Interviewer: The target is a polyketide cyclase/dehydrase from Bacteroidota.

Target sequence: MVVKTTYNYNASAAELWPLLFNSKMDDKQPCYLLCGLPKPLECRLPDSQGGVGSTRECVSDKGTIQQRITEWVPGHKLSFQLEKTNLYFGPCVESILEQFELTDNNQVGCQITRTTTFRAKGPMAPVVSIPMFIGLKAIHRYVFSNWKRLSSNTSLHH

Starting minibinder: QEELLKLVKYYLKKVGEDNPDEAERFMELLKRFLKEEEDEDDDLSEEEKQFIFQYAYSLMMKAQ

Backbone model:
Amino acid sequence: MVVKTTYNYNASAAELWPLLFNSKMDDKQPCYLLCGLPKPLECRLPDSQGGVGSTRECVSDKGTIQQRITEWVPGHKLSFQLEKTNLYFGPCVESILEQFELTDNNQVGCQITRTTTFRAKGPMAPVVSIPMFIGLKAIHRYVFSNWKRLSSNTSLHH
Amino acid sequence: QEELLKLVKYYLKKVGEDNPDEAERFMELLKRFLKEEEDEDDDLSEEEKQFIFQYAYSLMMKAQ
């Protein structure tokens, strides 16, 4: 199944690009919608490199996700796939591919599209995909909204 | 997300949903929530978001 979300930003692709692999979420708690979901805290490159074949790590309040970078086009495209996680949903997931595409509008700003392609596994995979889809969409919105605040603030304003 | 909506409709029929008003509200809110593009006027309230998740979880449990 495919979850797709597009946000528009007043910042350039060059300004937004680092957030895709080096960002901390603010202290705002997610809504009740996310109470049972992992709250994203930070994404980083533990080896400080980047590029295809590098590891991207996302830390949450409930555990970590390690992802393998499969596409790396600075300021344009970042793709990575789930490699390892200790989160509770790990046994129910066959695969997760994440793709970020940045379209720079030199006059107006930047458009970012996040595409999550996932496959659940097990005998109940079709029905489990329903809350999984909704959860992934909620994470898309939370992260993109947080980046909206970060990119529009030149000083901390929370 | 058309793919998700078809799957939801299938399971709503399969479990024999008793409350058509709640099912219709779920579908309406879900369509707004799943929109690909940013729409600040279509933001769901915290109560509405909680309803979507609780309903989806309940549907999953009924279908097992």
């Amino acid at each position: 199944m495919v979850v797709k979300t597009t946000y528009n930003y007043n910042a350039s692709a060059a300004e937004l690009w680092p957030l895709l692999f080096n960002s901390k979420m603010d202290d705002k708690q997610p809504c009740y919608l996310l109470c049972g979901l992992p709250k994203p805290l930070e994404c980083r490159l533990p080896d400080s490199q980047g590029g295809v074949g590098s590891t991207r790590e996302c830390v949450s309040d409930k555990g970590t996700i390690q992802q393998r970078i499969t596409e790396w086009v600075p300021g344009h495209k970042l793709s990575f796939q789930l490699e390892k996680t200790n989160l509770y949903f790990g046994p129910c997931v066959e695969s997760i591919l994440e793709q970020f595409e940045l379209t720079d509008n030199n006059q107006v700003g930047c458009q970012i599209t996040r595409t999550t392609t996932f496959r659940a596994k097990g005998p109940m995979a079709p029905v489990v995909s329903i809350p999984m889809f909704i959860g992934l969409k909620a994470i898309h919105r939370y992260v993109f909204s947080n980046w909206k605040r970060l990119s529009s603030n030149t000083s901390l304003h929370h | 997300q058309e793919e998700l909506l078809k799957l939801v409709k299938y399971y709503l029929k399969k479990v024999g949903e008793d409350n058509p008003d709640e099912a219709e509200r779920f579908m309406e809110l879900l369509k707004r929530f799943l929109k690909e593009e940013e729409d600040e006027d279509d933001d769901l309230s915290e109560e509405e978001k909680q309803f979507i998740f609780q309903y989806a979880y309940s549907l999953m449990m009924k279908a097992q």

All structures and binding effects here are computed predictions, not measurements.

What do the binder edits Leu4→Ala, Glu46→Arg and Ala63→Lys do?

Designer: The predicted effect is strongly negative. Leu4, in the first helix, rests against target Met1, Ile130 and Phe133, but alanine reaches only Phe133. In the third helix, Arg46 only grazes target Cys31, and Lys63 gives up target Val127. Lost nonpolar contact is a plausible cause, though no single edit can be blamed.

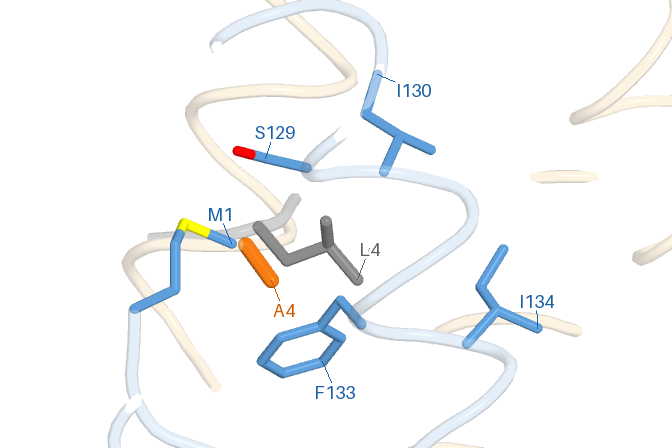
Leu4→Ala near target Met1, Ile130 and Phe133, with the old side chain gray, the new one orange and target residues blue. Dashes in these pictures mark polar contacts in a single prediction; only those that persist from model to model count as bonds in the text.

Interviewer: What about Leu4→Lys, Leu34→Ile and Ile52→Lys?

Designer: They are predicted to be very harmful, and the binder has no reliable placement. Leu4 and Ile52 normally cover target Ile130 and Ile134 respectively, so the lysines probably bring charge to a greasy surface.

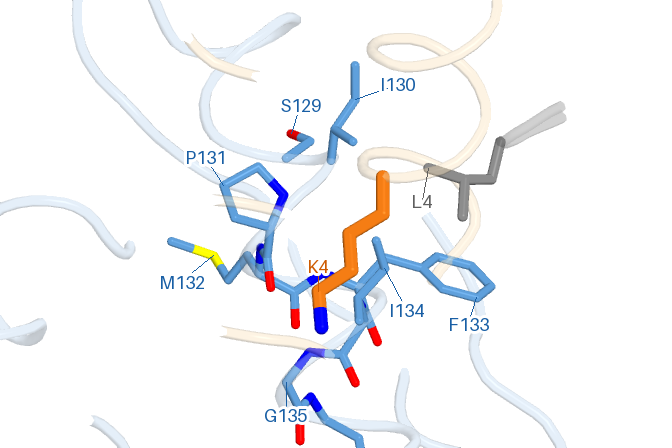
Leu4→Lys near target Ile130 and Phe133, with the variant laid onto the earlier design's pose.

Interviewer: And Leu4→Met, Phe33→Met and Ala56→Gly?

Designer: This variant is predicted to be highly deleterious. Met4 keeps leucine's partners, but Met33, in the second helix, loses the ring's packing against target Arg141. Binder Asp42 replaces Asp43 in the salt bridge to that arginine. Gly56 has no lasting contact and may loosen the third helix.

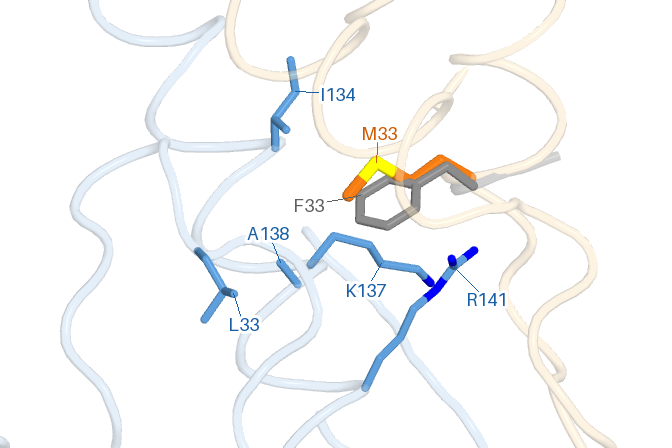
Phe33→Met beside target Ile134, Lys137, Ala138 and Arg141.

Interviewer: How do Leu4→Thr, Glu46→Asn and Leu59→Lys fare?

Designer: The predicted effect is very negative. Thr4 hydrogen-bonds to the backbone of target Val2 but leaves Met1 and Ile130, and binder Leu7 also loses Ile130. Asn46 shifts to target Tyr32, while position 59 remains peripheral. The new bond apparently cannot replace the lost packing.

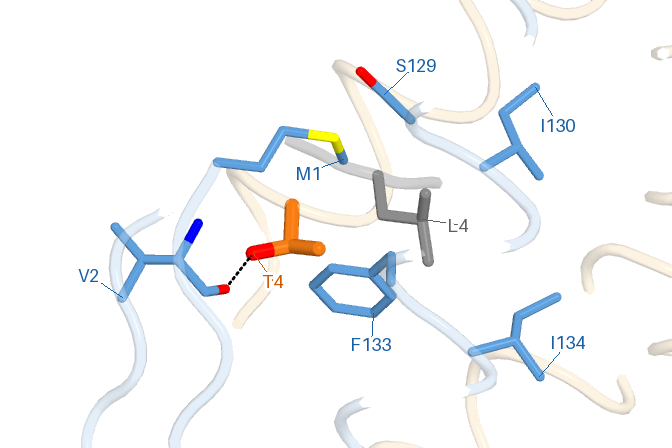
Leu4→Thr near target Met1, Val2, Ile130 and Phe133.

Interviewer: What happens with Leu34→Ala, Glu37→Asp and Lys49→Met?

Designer: The combination is predicted to be beneficial and becomes the current lead. Ala34 keeps target Phe133 but releases Lys137, Asp37 stays marginal, and Met49 touches target Cys31 as lysine did. Binder Phe26 and Ala56 gain target Ile134 and Pro131 respectively, though other contacts disappear. The helices may settle better, but the contacts offer no clear explanation.

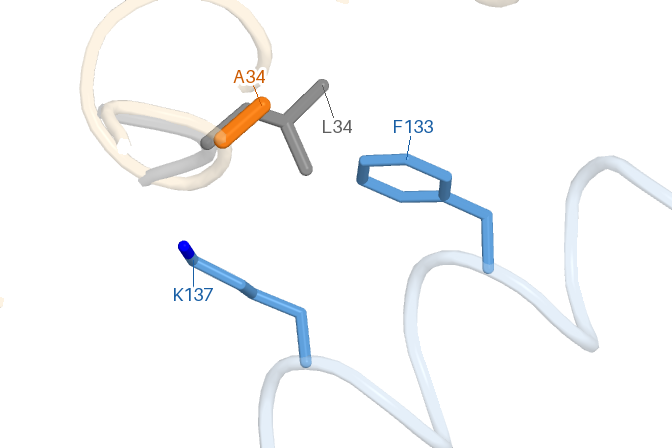
Leu34→Ala beside target Phe133 and Lys137.

Interviewer: On that design, what do Leu4→Lys, Lys35→Ser and Phe53→Leu do?

Designer: They are predicted to be very harmful. Lys4 abandons target Ile130 and Phe133 for Pro126, again suggesting that charge fits poorly there. Ser35 preserves the backbone hydrogen bond to target Lys137, and Leu53 trades target Gly135 for Tyr32.

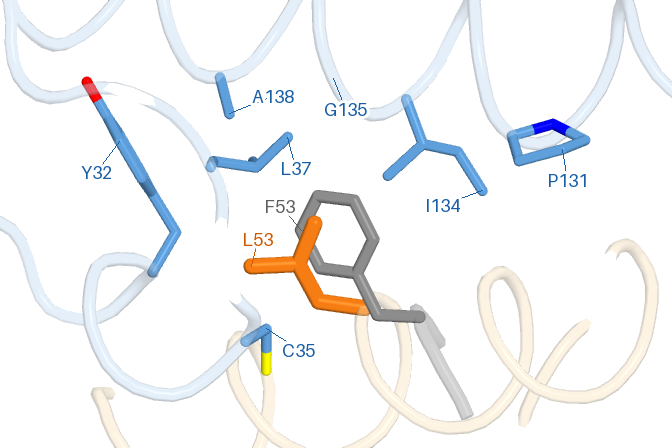
Phe53→Leu among target Tyr32, Cys35, Leu37, Ile134 and Gly135.

Interviewer: And Leu4→Val, Phe53→Met and Tyr57→Met?

Designer: The predicted effect is positive, so all three join the current lead. Val4 holds target Ile130 and Phe133 and recovers Met1. Met53 keeps target Cys35, Leu37 and Ile134 while swapping Gly135 for Pro131. Met57 also reaches Pro131, whereas tyrosine had no stable partner. Flexible nonpolar chains may follow this surface better than rings, though the credit is shared.

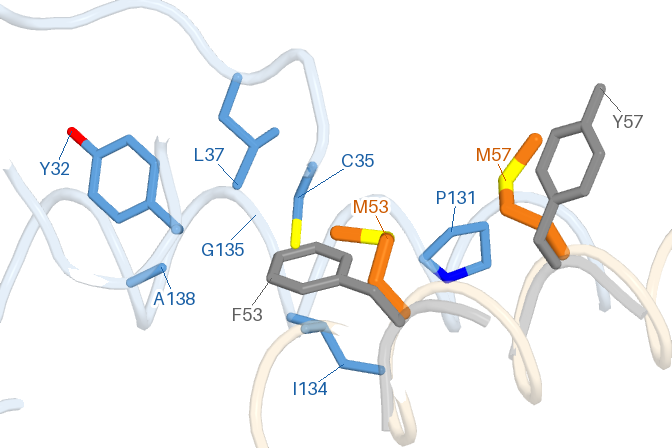
Phe53→Met and Tyr57→Met near target Cys35, Leu37, Pro131 and Ile134.

Interviewer: What about Glu3→His, Leu30→Glu and Met60→His?

Designer: These are predicted to be severely deleterious, leaving the pose uncertain. In the current lead, Glu3 touches target Met1, Leu30 covers target Ile134, and Met60 lies against target Val127 and Val128. Polar replacements at the latter two sites probably suit those hydrocarbon partners poorly.

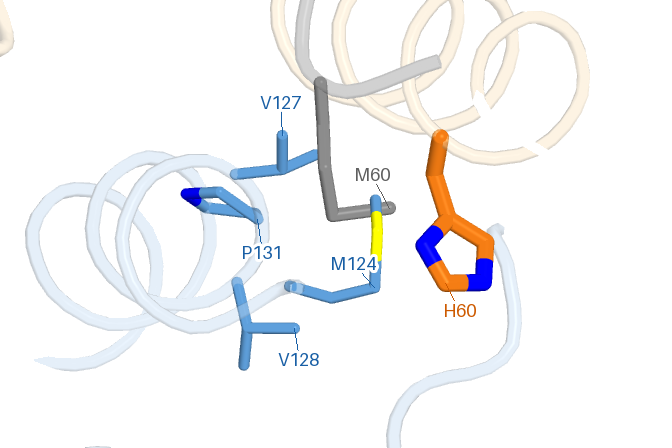
Met60→His near target Met124, Val127, Val128 and Pro131.

Interviewer: How about Glu3→Arg, Val4→Ala and Glu36→Lys?

Designer: The predicted effect is sharply negative. Arg3 loses target Met1, and Ala4 loses target Ile130. Glu36, in a binder loop, normally lies along the target strand from Lys4 to Thr6, hydrogen-bonding to Thr6 through both backbone and side chain. Lys36 leaves that strand for a backbone bond with target Arg141, perhaps repelled by nearby lysines.

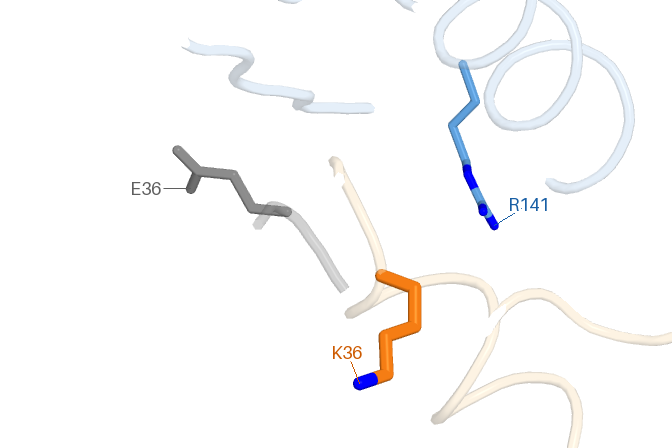
Glu36→Lys near target Arg141, with the old binder laid onto the new pose.

Interviewer: What comes of Leu7→Phe, Ala34→Gly and Asp43→Gln?

Designer: This set is predicted to be very harmful. Phe7 exchanges target Met1 for Val127, Gly34 scarcely reaches target Phe133, and neutral Gln43 cannot keep the salt bridge to target Arg141. The charge pair and the packing may both matter.

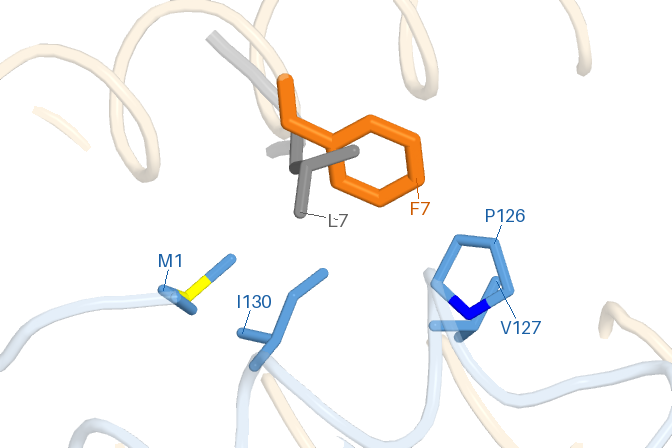
Leu7→Phe among target Met1, Pro126, Val127 and Ile130.

Interviewer: And Leu30→Ile, Arg32→Asn and Glu38→Leu?

Designer: They are predicted to be harmful. Ile30 retains target Ile134, and Asn32 adds a backbone bond with target Arg141. In the loop, Leu38 keeps its backbone pairing with target Thr6 and gains packing, including on Phe144. However, it forfeits glutamate's hydrogen bond to target Asn8 and salt bridge to Lys148. Binder Glu40 takes over the bridge, apparently without making up the difference.

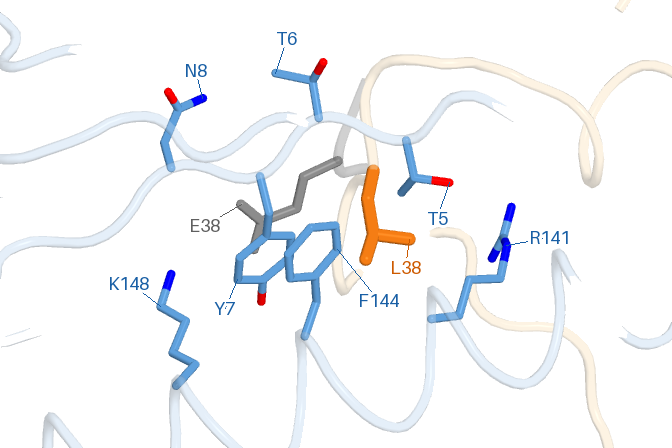
Glu38→Leu near target Thr6, Tyr7, Asn8, Phe144 and Lys148.

Interviewer: What do Glu3→Trp, Arg32→Glu and Glu36→Asp do?

Designer: Their predicted effect is strongly negative. Trp3 still touches target Met1, and position 32 stays marginal. Asp36 keeps the charge and backbone pairing but loses the side-chain bond to target Thr6, while binder Glu38 loses target Asn8. Reach may therefore matter as well as charge.

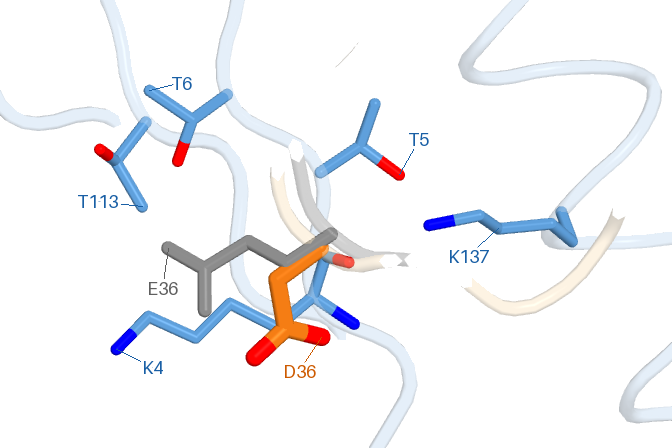
Glu36→Asp beside target Lys4, Thr5 and Thr6.

Interviewer: What about Glu3→Tyr, Phe33→Leu and Met49→Thr?

Designer: The variant is predicted to be deleterious. Tyr3 keeps target Met1, but Leu33 no longer reaches target Ala138, and Thr49 retains target Tyr32 while losing Cys31 and Ala138. The smaller side chains probably leave this area underfilled.

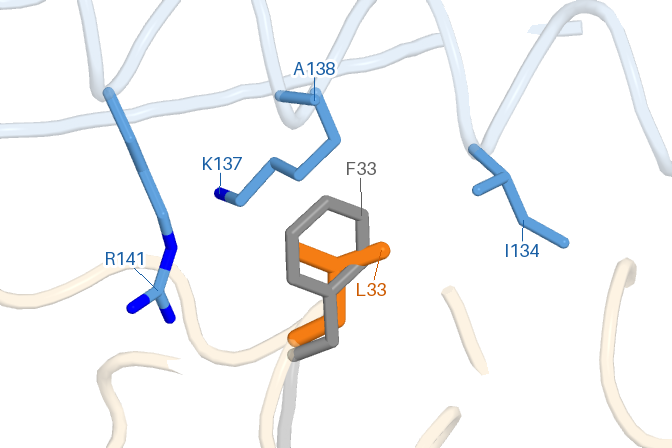
Phe33→Leu beside target Ile134, Lys137, Ala138 and Arg141.

Interviewer: And Asp43→Arg, Glu46→Asp and Ile52→Ala?

Designer: A large negative effect is predicted. Asp46 gains contact with target Cys31, but Arg43 replaces the salt bridge to target Arg141 with a like charge, and Ala52 only brushes target Ile134. Either loss could outweigh the gain.

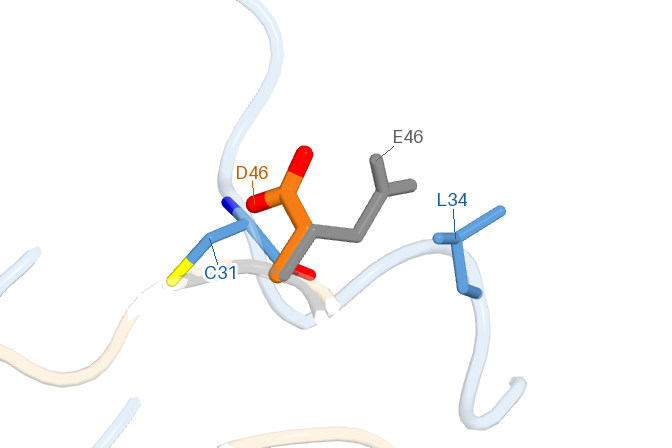
Glu46→Asp near target Cys31 and Leu34.

Interviewer: How do Tyr11→Phe, Glu36→Phe and Glu46→Lys turn out?

Designer: They are predicted to be harmful. Phe11 preserves packing against target Pro126 and Val127, and Lys46 meets target Cys31. Phe36 keeps the backbone pairing, but its ring cannot hydrogen-bond to target Thr6 and it loses Thr5, which may be the main cost.

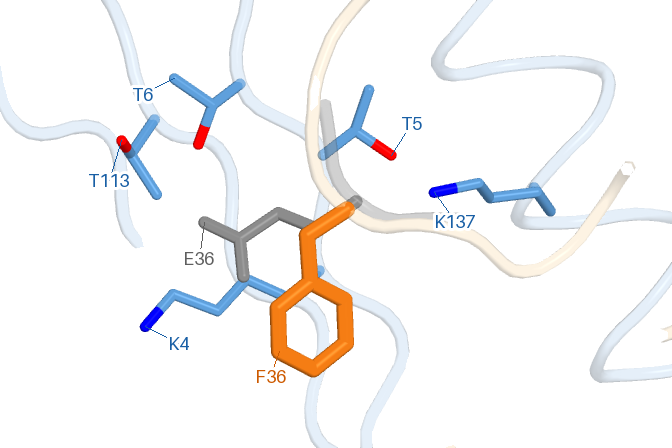
Glu36→Phe beside target Lys4, Thr5 and Thr6.

Interviewer: What about Lys35→Arg, Glu36→Val and Ala56→Leu?

Designer: These are predicted to be highly deleterious. Arg35 keeps the backbone bond to target Lys137, while Val36 lacks the side-chain bond to target Thr6. Leu56 adds target Ile130 and Ile134 to Pro131, yet binder Phe26 loses Ile134, so the extra bulk may crowd the interface.

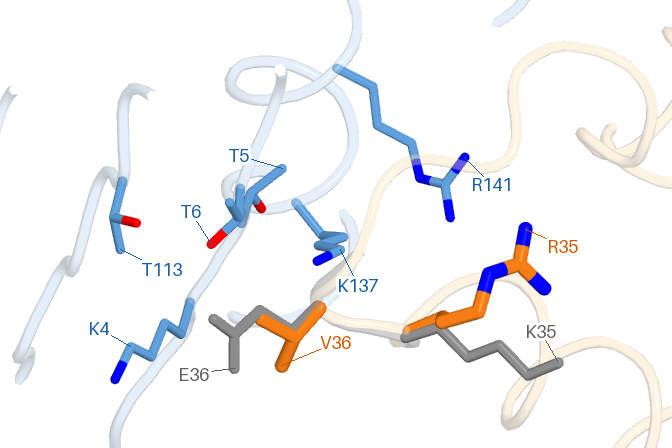
Glu36→Val and Lys35→Arg near target Lys4, Thr5, Thr6 and Lys137.

Interviewer: And Leu30→Phe, Glu46→Pro and Gln50→Tyr?

Designer: The predicted effect is negative. Phe30 adds target Phe133 to Ile134, Tyr50 moves from target Cys35 to Leu34, and Pro46 stays peripheral. Binder Glu36 loses packing against target Thr5 and Thr6, hinting at a shifted loop, but the cause is unclear.

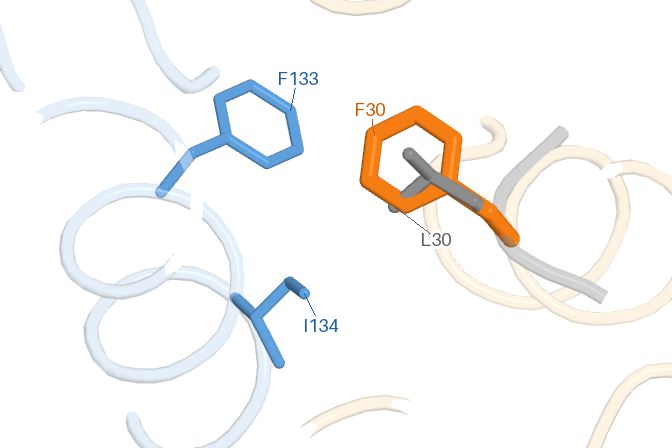
Leu30→Phe beside target Phe133 and Ile134.

Interviewer: What happens with Phe33→Gln, Glu36→His and Glu38→Lys?

Designer: They are predicted to be very harmful. Gln33 touches only target Phe133, losing the ring's whole site, and neither His36 nor Lys38 holds on to the target. Binder Glu40 picks up target Tyr7 and Lys148, but this apparently cannot offset the loss of strand pairing and packing.

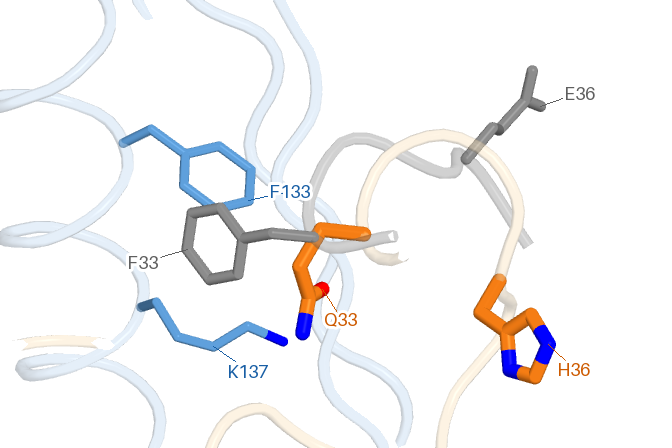
Glu36→His and Phe33→Gln near target Phe133 and Lys137, with the old binder laid onto the new pose.

Interviewer: Which design comes out best overall?

Designer: The current lead, carrying Leu4→Val, Leu34→Ala, Glu37→Asp, Lys49→Met, Phe53→Met and Tyr57→Met. It is predicted to improve on the start, with a confidently modelled interface.

Final sequence: QEEVLKLVKYYLKKVGEDNPDEAERFMELLKRFAKEDEDEDDDLSEEEMQFIMQYAMSLMMKAQ

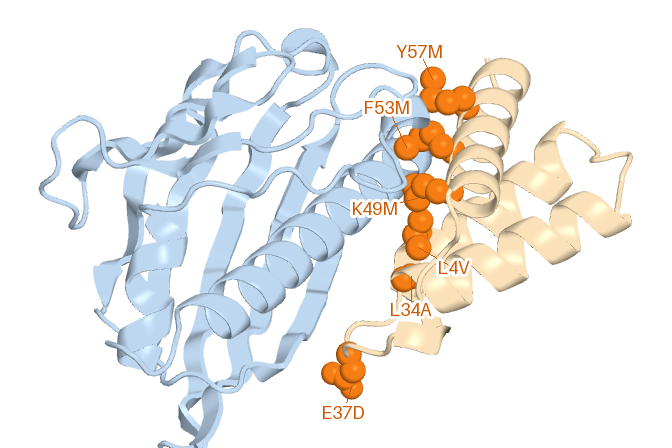
The whole final complex, with the target pale blue, the binder pale orange and side chains that differ from the start as orange spheres.

Interviewer: What does this target want from a binder?

Designer: The predictions favor nonpolar cover over the target helix from Pro126 to Ala138, especially Ile130, Phe133 and Ile134. The binder supplies it with Val4, Leu7, Leu30 and Ile52, rings at 11, 26 and 33, and small alanines at 34 and 56. Methionines at 49, 53, 57 and 60 extend that cover, with the first two reaching the target's Cys31 to Leu37 region.

They also favor an acidic binder loop. Glu36 and Glu38 pair with the target strand at Thr6, Glu38 forms a salt bridge with target Lys148, and Asp43 forms one with target Arg141.

The modelled results argue against charge on the greasy patch, glycine in the contacting helices, shrinking Phe33 or Ile52, and replacing those loop acids, even with aspartate at 36. Since every variant combines edits, each single-position preference remains an inference.